# Tuning a helical minibinder against an Aeoliella protein

The target was the polyhydroxyalkanoic acid system protein (PHA_gran_rgn) from Aeoliella, possibly a single domain of it, and the binder was an 82-residue miniprotein.

Target sequence: MPQFNVSVPHYTTKEEASTKIRYLLEGISAKYSDKIKNLEQTFDGDRMQFSFKTLGMNVTGEGLVDDEYVTVKGNIPIAAMMFKGQIESTIKDSLVRLLKPPKA

Starting binder: SEEEEEAEEAYEERVEALEDFFINAMFDVMESVEEVAEKFGISEEEAVEMLEGVANVHPRAFQRALEELKEEYEEELEEAEQ

Backbone model:
Amino acid sequence: MPQFNVSVPHYTTKEEASTKIRYLLEGISAKYSDKIKNLEQTFDGDRMQFSFKTLGMNVTGEGLVDDEYVTVKGNIPIAAMMFKGQIESTIKDSLVRLLKPPKA
Amino acid sequence: SEEEEEAEEAYEERVEALEDFFINAMFDVMESVEEVAEKFGISEEEAVEMLEGVANVHPRAFQRALEELKEEYEEELEEAEQ
Repeated sequence: MPQFNVSVPHYTTKEEASTKIRYLLEGISAKYSDKIKNLEQTFDGDRMQFSFKTLGMNVTGEGLVDDEYVTVKGNIPIAAMMFKGQIESTIKDSLVRLLKPPKA
Repeated sequence: SEEEEEAEEAYEERVEALEDFFINAMFDVMESVEEVAEKFGISEEEAVEMLEGVANVHPRAFQRALEELKEEYEEELEEAEQ
């Protein structure tokens, strides 16, 4: 089964970066709530695990936040495998926008 | 500057709209994969292979549109810095 794997710098503390990632995933789940169901997130230090169901398929993954980077990886449902590159680009771009450094 | 913030906000709005279009199109293809698998009594993997040639054009067009938006944004930033 194909997997996505994206890593970007975060320019802040591990705690703040982790909070931003949680809000992002919750927002995506809310925005596409007719397609994304049963979102669960579990935080264990600098590691976050997530799961949700989409069109009857299970998506699971994890986020790892160290002092410099956020790394997100997970499985891509078979039905979406042809979109792997675009999924990764979208995740990367969203993370870059979310984590860009504050001014001043 | 205020001009730079306006350009950034416009860019982010356009990117989000394009991403939303792509995400919905992706879900439509995923639903088609499930329908094909059910109707023909085949696996989702086999259904993906049947549909892949038809669907590959959309991901490339999406990536191209994102690149164009980014280029336009970078040009707007350069003008705002004058």

Every structure and outcome here came from computation, and no binding was measured.

The site on the target combined a greasy patch with a polar helical face. Leu55, Met57 and the loop from Pro77 to Phe83 made up the patch, with Lys31, Tyr32 and Lys35 to one side. The helix presented Gln86, Thr90, Asp93 and Arg97, followed by Lys100 and Lys103 in the tail. The binder laid its first helix across both regions and its second against the loop and Gln86.

A script chose the changes, all in the binder. Each mutant was built on and compared with the template, meaning the best design up to that point.

## 1. p.Glu45Trp and p.Gln63Tyr

Both positions lay in the binder's second helix, where Glu45 rested on target Ile78 and Gln63 on target Gln86. The mutant ranked worse and was dropped. Its placement on the target was too uncertain to read contacts from. Two bulky aromatics may have been hard to accommodate, but neither could be blamed individually.

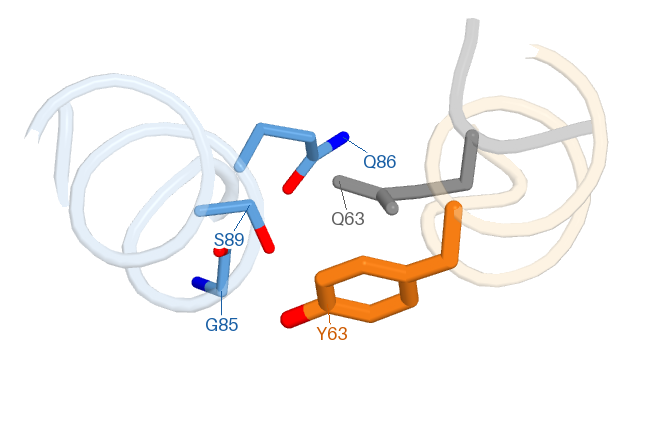
The p.Gln63Tyr change near target Gly85, Gln86 and Ser89, with the old side chain in gray, the new one in orange and target residues in blue. Dashes in these pictures mark polar contacts in a single prediction; the discussion ignores those that don't recur across predictions.

## 2. p.Glu19Asn and p.Glu34Gln

In the first helix, Glu19 touched target Thr90 and formed a salt bridge with Arg97, while lying near the like-charged Asp93. Glu34 only grazed target Leu55 and Met57. The pair was predicted to be tolerated, with no clear gain, so the template stayed.

Asn19 kept the Thr90 contact and shed both the bridge and the repulsion, while Gln34 hydrogen-bonded to the backbone of target Leu55. Gains and losses may have cancelled.

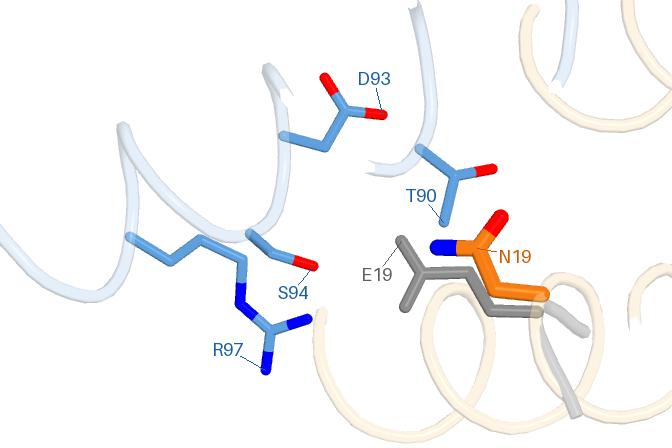
The p.Glu19Asn change with target Thr90, Asp93, Ser94 and Arg97.

## 3. p.Glu5Asp and p.Phe62Tyr

Glu5, near the start of the first helix, hardly reached target Lys103, and Phe62 in the second lay against target Gln86. The calculation favored this mutant, which became the template.

Asp5 formed a salt bridge with Lys103, and Tyr62 added a hydrogen bond to target Thr90 while staying on Gln86. Binder Glu16 also paired with target Arg97. Any of these polar links could have helped, and the two changes could not be separated here.

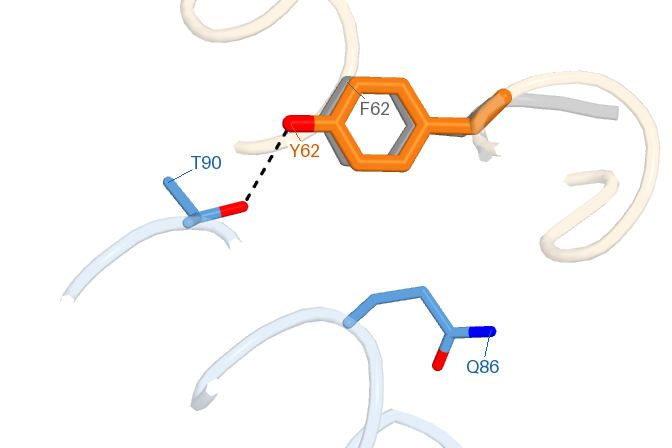
The p.Phe62Tyr change with target Gln86 and Thr90.

## 4. p.Glu52Arg

Glu52 in the second helix made only glancing contact with target Met82. Reversing its charge was predicted to be damaging, and the change was discarded.

Arg52 engaged Met82 no better. Elsewhere some hydrophobic contacts appeared, but binder Asp20 lost its bridge to target Lys31 and binder Phe22 left target Phe83. The cost may have been indirect, since the local contacts did not explain it.

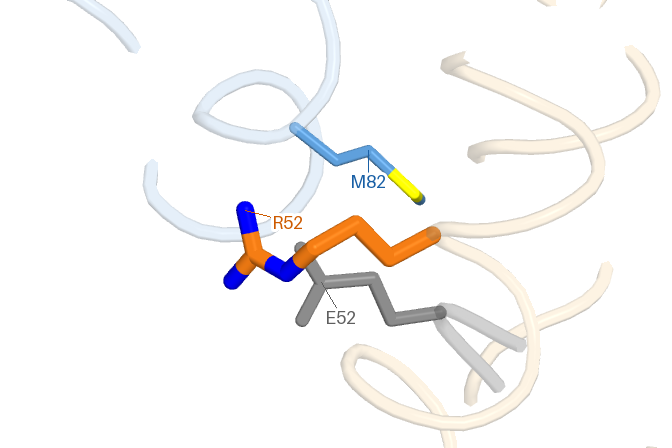
The p.Glu52Arg change beside target Met82.

## 5. p.Glu31Phe

Binder Glu31, in the first helix, paired with target Lys35 and leaned on target Leu55. With phenylalanine there the design ranked worse, leaving the template in place.

The ring touched both residues but could not form the salt bridge. Farther along the helix, the Glu8 and Glu16 bridges to target Lys100 and Arg97 also disappeared. Hydrophobic contact was apparently a poor trade for charge pairing at this edge of the patch.

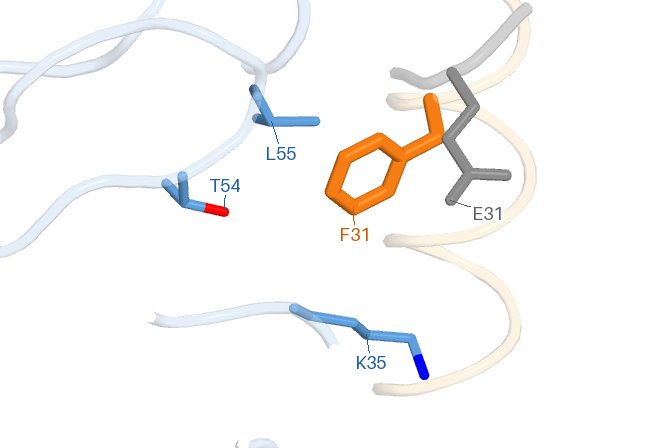
The p.Glu31Phe change with target Lys35, Thr54 and Leu55.

## 6. p.Pro59Asn

Pro59 in the second helix sat against target Phe83 and Gln86. Asparagine was predicted to be advantageous and was carried forward.

Asn59 kept the Phe83 contact and hydrogen-bonded to the backbone of target Met82, something a proline side chain cannot do. Binder Ala55 also reached Phe83, and Phe27 settled on target Leu55, although Tyr62 lost its bond to Thr90. Gripping the loop's backbone plausibly helped, as might removing a proline from a helix.

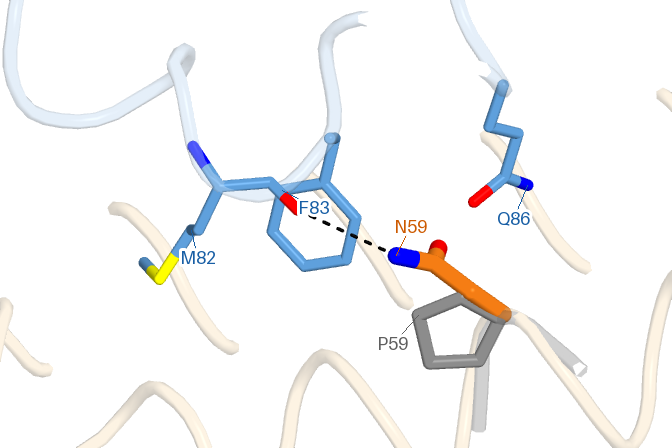
The p.Pro59Asn change with target Met82, Phe83 and Gln86.

## 7. p.Tyr62Asn

Binder Tyr62 now simply rested on target Gln86. Swapping it for asparagine left the ranking about level, and the template was retained.

The smaller side chain only brushed Gln86, and Asn59 slipped off target Phe83. This suggested that the tyrosine ring contributed little on balance in this template.

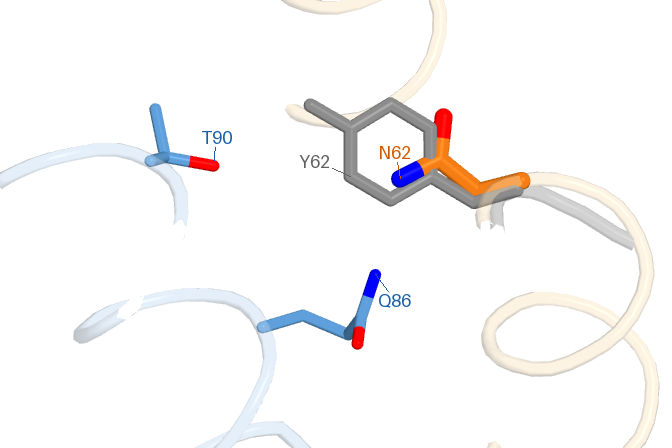
The p.Tyr62Asn change with target Gln86 and Thr90.

## 8. p.Met30Tyr

Met30 reached from the first helix into the greasy patch, among target Leu55, Ala79 and Ala80. The calculation strongly disfavored tyrosine, and it was not kept.

Tyr30 touched the same residues plus Met57, but binder Glu45 came away from target Ile78 and Asn59 from Phe83. A rigid ring with a polar tip probably fitted this spot less well than flexible methionine and disturbed the second helix's seating.

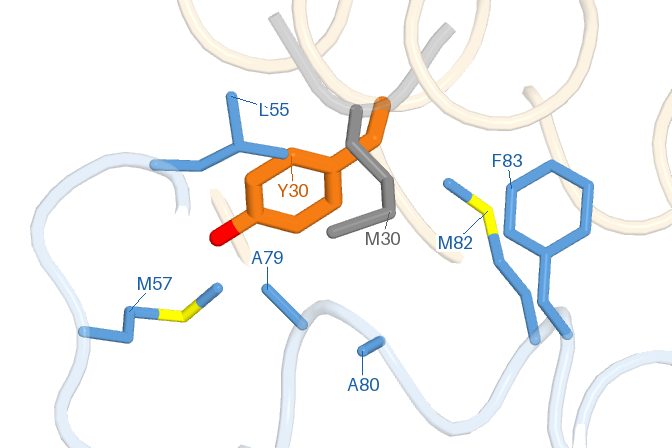
The p.Met30Tyr change among target Leu55, Met57, Ala79, Ala80, Met82 and Phe83.

## 9. p.Glu19Ile and p.Val29Ala

Glu19 bridged to target Arg97 beside Thr90 and Asp93, while Val29, farther along the first helix, covered target Met82 and Phe83. Together the changes were predicted to be damaging, and neither was adopted.

Ile19 made only faint contact with target Thr90, Ser94 and Arg97, and Ala29 kept Phe83 but lost Met82. Either the missing bridge or the thinner hydrophobic packing could have been responsible.

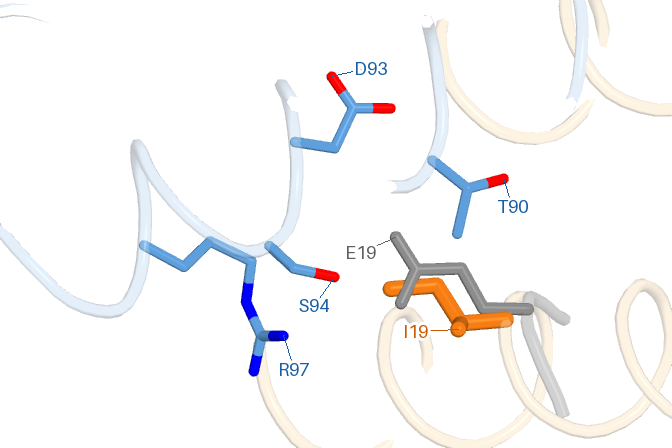
The p.Glu19Ile change with target Thr90, Asp93, Ser94 and Arg97.

## 10. p.Glu12Gly and p.Glu45Lys

Glu12 in the first helix lay along target Arg97 and paired with Lys100, and Glu45 touched target Ile78. This mutant was tolerated in the prediction but did not replace the template.

Gly12 had no lasting contact, and the bridge from binder Glu16 to Arg97 went too. Lys45 still touched Ile78, presumably through its hydrocarbon stem. Unless one change offset the other, neither glutamate was essential.

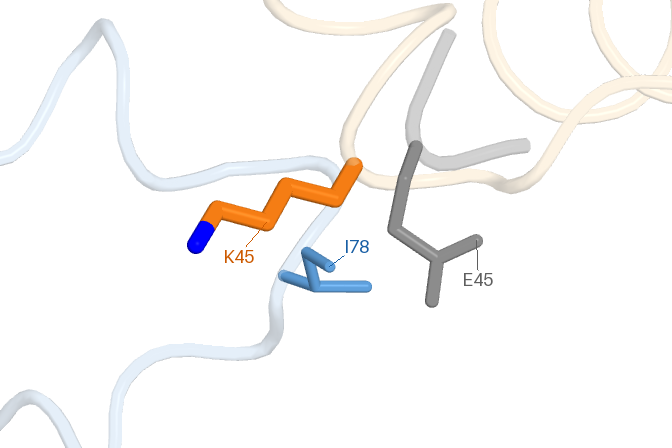
The p.Glu45Lys change beside target Ile78.

## 11. p.Tyr62Phe

This change removed the hydroxyl from Tyr62, which lay on target Gln86, and restored the starting residue. The mutant ranked better and became the template, retaining Asp5 and Asn59.

Phe62 merely skimmed target Gln86 and Thr90, and Asn59 lost its contact with Phe83, so the contacts did not account for the gain. Perhaps the hydroxyl had become a burden once it no longer bonded to Thr90.

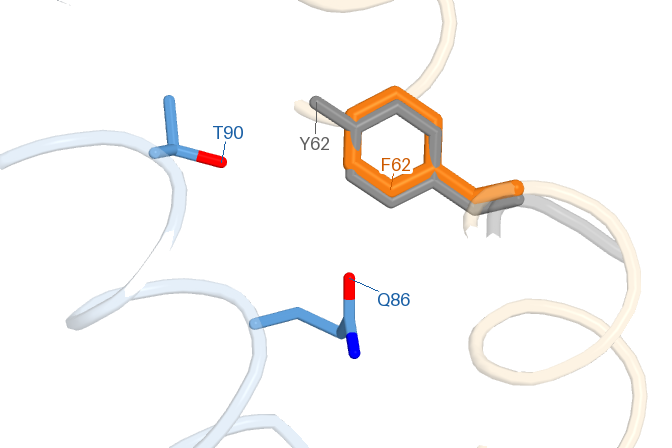
The p.Tyr62Phe change with target Gln86 and Thr90.

## 12. p.Glu19Asp

Binder Glu19 still touched target Thr90 and reached past Asp93 to pair with Arg97. Shortening it by one carbon was disfavored by the calculation, so glutamate stayed.

Asp19 remained on Thr90 and close to Asp93 but no longer bridged to Arg97. It seemingly kept the repulsion without the compensating attraction, whereas the earlier asparagine had given up both.

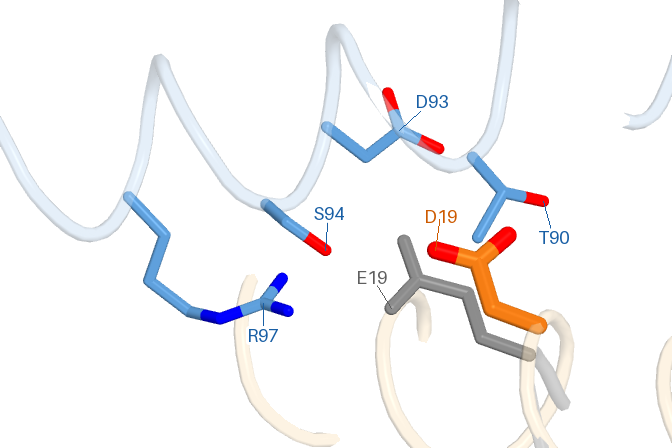
The p.Glu19Asp change with target Thr90, Asp93, Ser94 and Arg97.

## 13. p.Ala55Leu

Binder Ala55, in the second helix, nestled against target Met82 and Phe83. Leucine ranked worse and was set aside.

Leu55 of the binder touched only Met82. Binder Val29 and Leu51 lost hold of that methionine, and Val33 left target Ala79. The larger side chain probably crowded its neighbors off the loop.

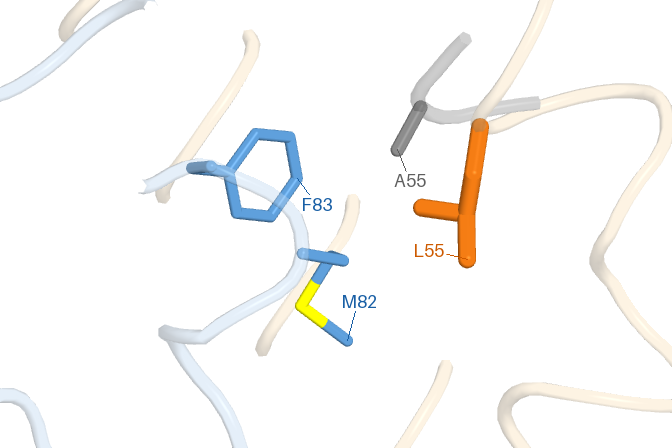
The p.Ala55Leu change with target Met82 and Phe83.

## 14. p.Glu19Lys

Here a positive charge replaced Glu19, the partner of target Arg97 and neighbor of Thr90 and Asp93. The prediction marked the change as damaging, and the template stood.

Lys19 formed no bridge with Asp93 and instead sat near the positive Arg97. Binder Phe22 also lost target Phe83 and Gln86. Turning an attraction into a repulsion likely unsettled this stretch of helix.

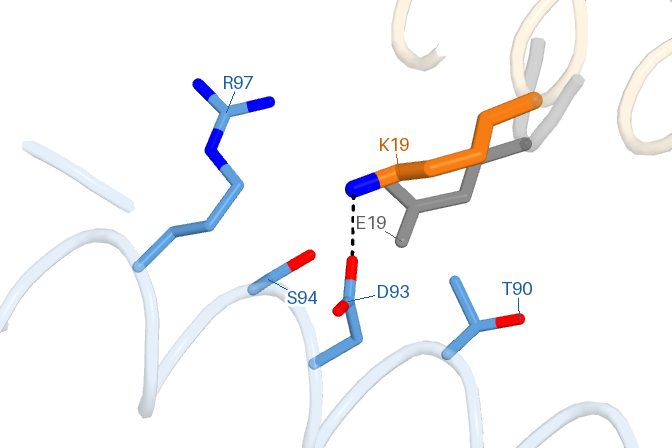
The p.Glu19Lys change with target Thr90, Asp93, Ser94 and Arg97.

## 15. p.Asp20Asn and p.Val48Ala

Asp20 in the first helix paired with target Lys31 and hydrogen-bonded to Tyr32, while Val48 in the second touched target Ile78. The combination was predicted to be advantageous, and both changes entered the template.

Asn20 kept the Tyr32 bond and lay against Lys31 without a bridge. Ala48 now met target Met81 and Met82, and binder Met30, Glu34 and Glu44 picked up target Pro77, Met57 and Ile78, respectively, though some other loop contacts lapsed. A smaller residue at 48 may have let the loop settle differently, but neither change was tested alone.

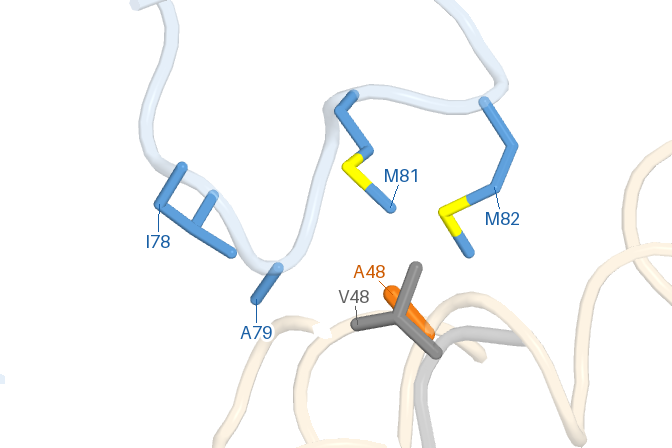
The p.Val48Ala change with target Ile78, Ala79, Met81 and Met82.

## 16. p.Arg14Lys

Arg14 in the first helix had no consistent contact with the target. The calculation was essentially indifferent to lysine, which was not adopted. Lys14 also stayed clear of the target, so the result fitted a charge-preserving swap outside the interface.

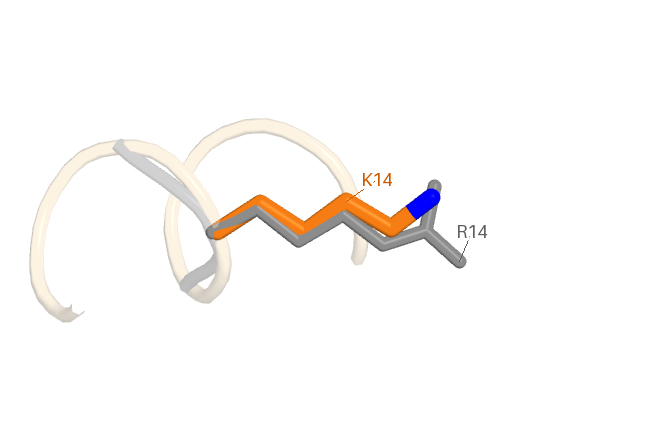
The p.Arg14Lys change, with no target residue near enough to draw.

## 17. p.Ile23Val

Ile23 in the first helix pressed against target Tyr32. Valine was predicted to be tolerated, and the template kept isoleucine. Val23 still reached the ring, suggesting that the extra carbon mattered little.

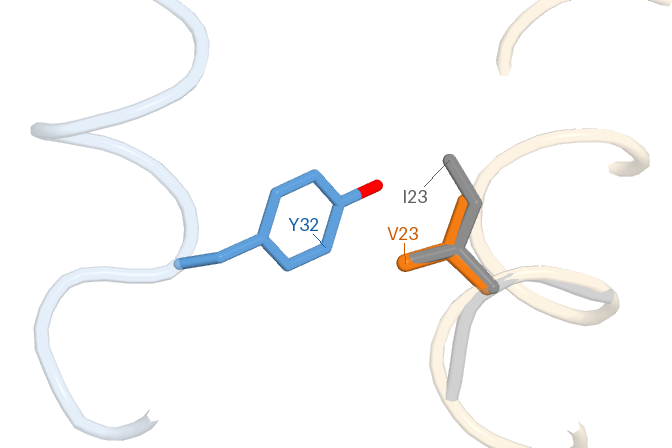
The p.Ile23Val change beside target Tyr32.

## 18. p.Glu12Phe and p.Glu44Tyr

Glu12 touched target Arg97 and paired with Lys100, while Glu44 in the second helix rested on target Ile78. The mutant ranked about the same and was not carried forward.

Phe12 lay along both basic side chains without a bridge. Tyr44 kept Ile78 and reached target Met57, which binder Glu34 lost. The rings appeared to exchange contacts with no net benefit.

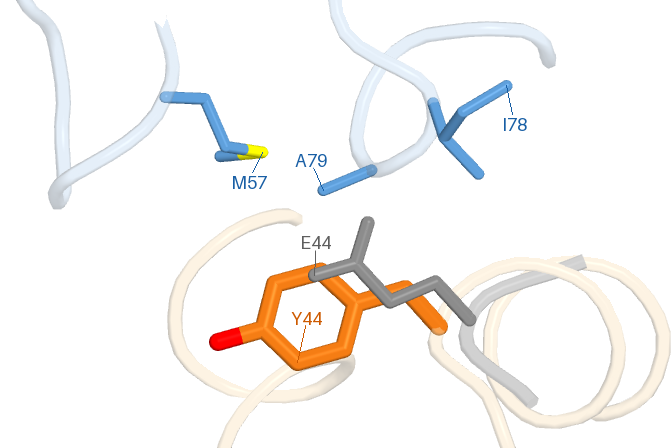
The p.Glu44Tyr change with target Met57, Ile78 and Ala79.

## The resulting design

The best design was mutant 15, which differed from the start by p.Glu5Asp, p.Asp20Asn, p.Val48Ala and p.Pro59Asn. It ranked far better than the starting binder, and its interface was predicted with confidence.

Final binder: SEEEDEAEEAYEERVEALENFFINAMFDVMESVEEVAEKFGISEEEAAEMLEGVANVHNRAFQRALEELKEEYEEELEEAEQ

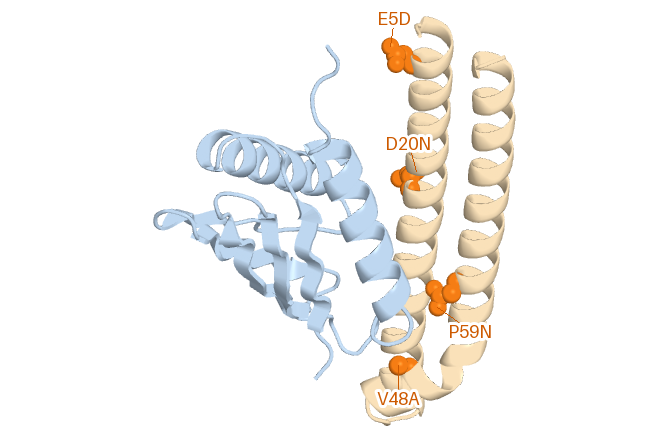
The whole final complex, with the target in pale blue, the binder in pale orange and the side chains that differ from the start as orange spheres.

## What this target wants from a binder

The predictions favored a snug hydrophobic face over the target's Leu55 and Pro77–Phe83 loop. Binder Phe22, Met26, Phe27, Val29, Met30 and Val33 supplied it, though only Met30 was varied alone. Flexible methionine suited position 30, small alanine suited 55, and alanine at 48 was favored together with Asn20. Asn59 added a hydrogen bond to the loop's backbone. Beside the patch, target Tyr32 took a hydrogen bond from position 20 and accepted either isoleucine or valine at 23.

Along the target's basic stretch, the favored designs placed acids at binder positions 5, 8, 12, 16 and 19, although 12 proved replaceable in paired changes. Position 19 did best with a glutamate long enough to reach Arg97, and neutral asparagine was tolerated alongside Gln34. At 62, phenylalanine outranked tyrosine once Asn59 was present.

The calculations argued against tyrosine at binder position 30 above all, and also against leucine at 55, phenylalanine at 31, arginine at 52, and aspartate or lysine at 19. Added bulk around the greasy patch never improved the ranking, while good fit and well-placed polar groups appeared to count for more.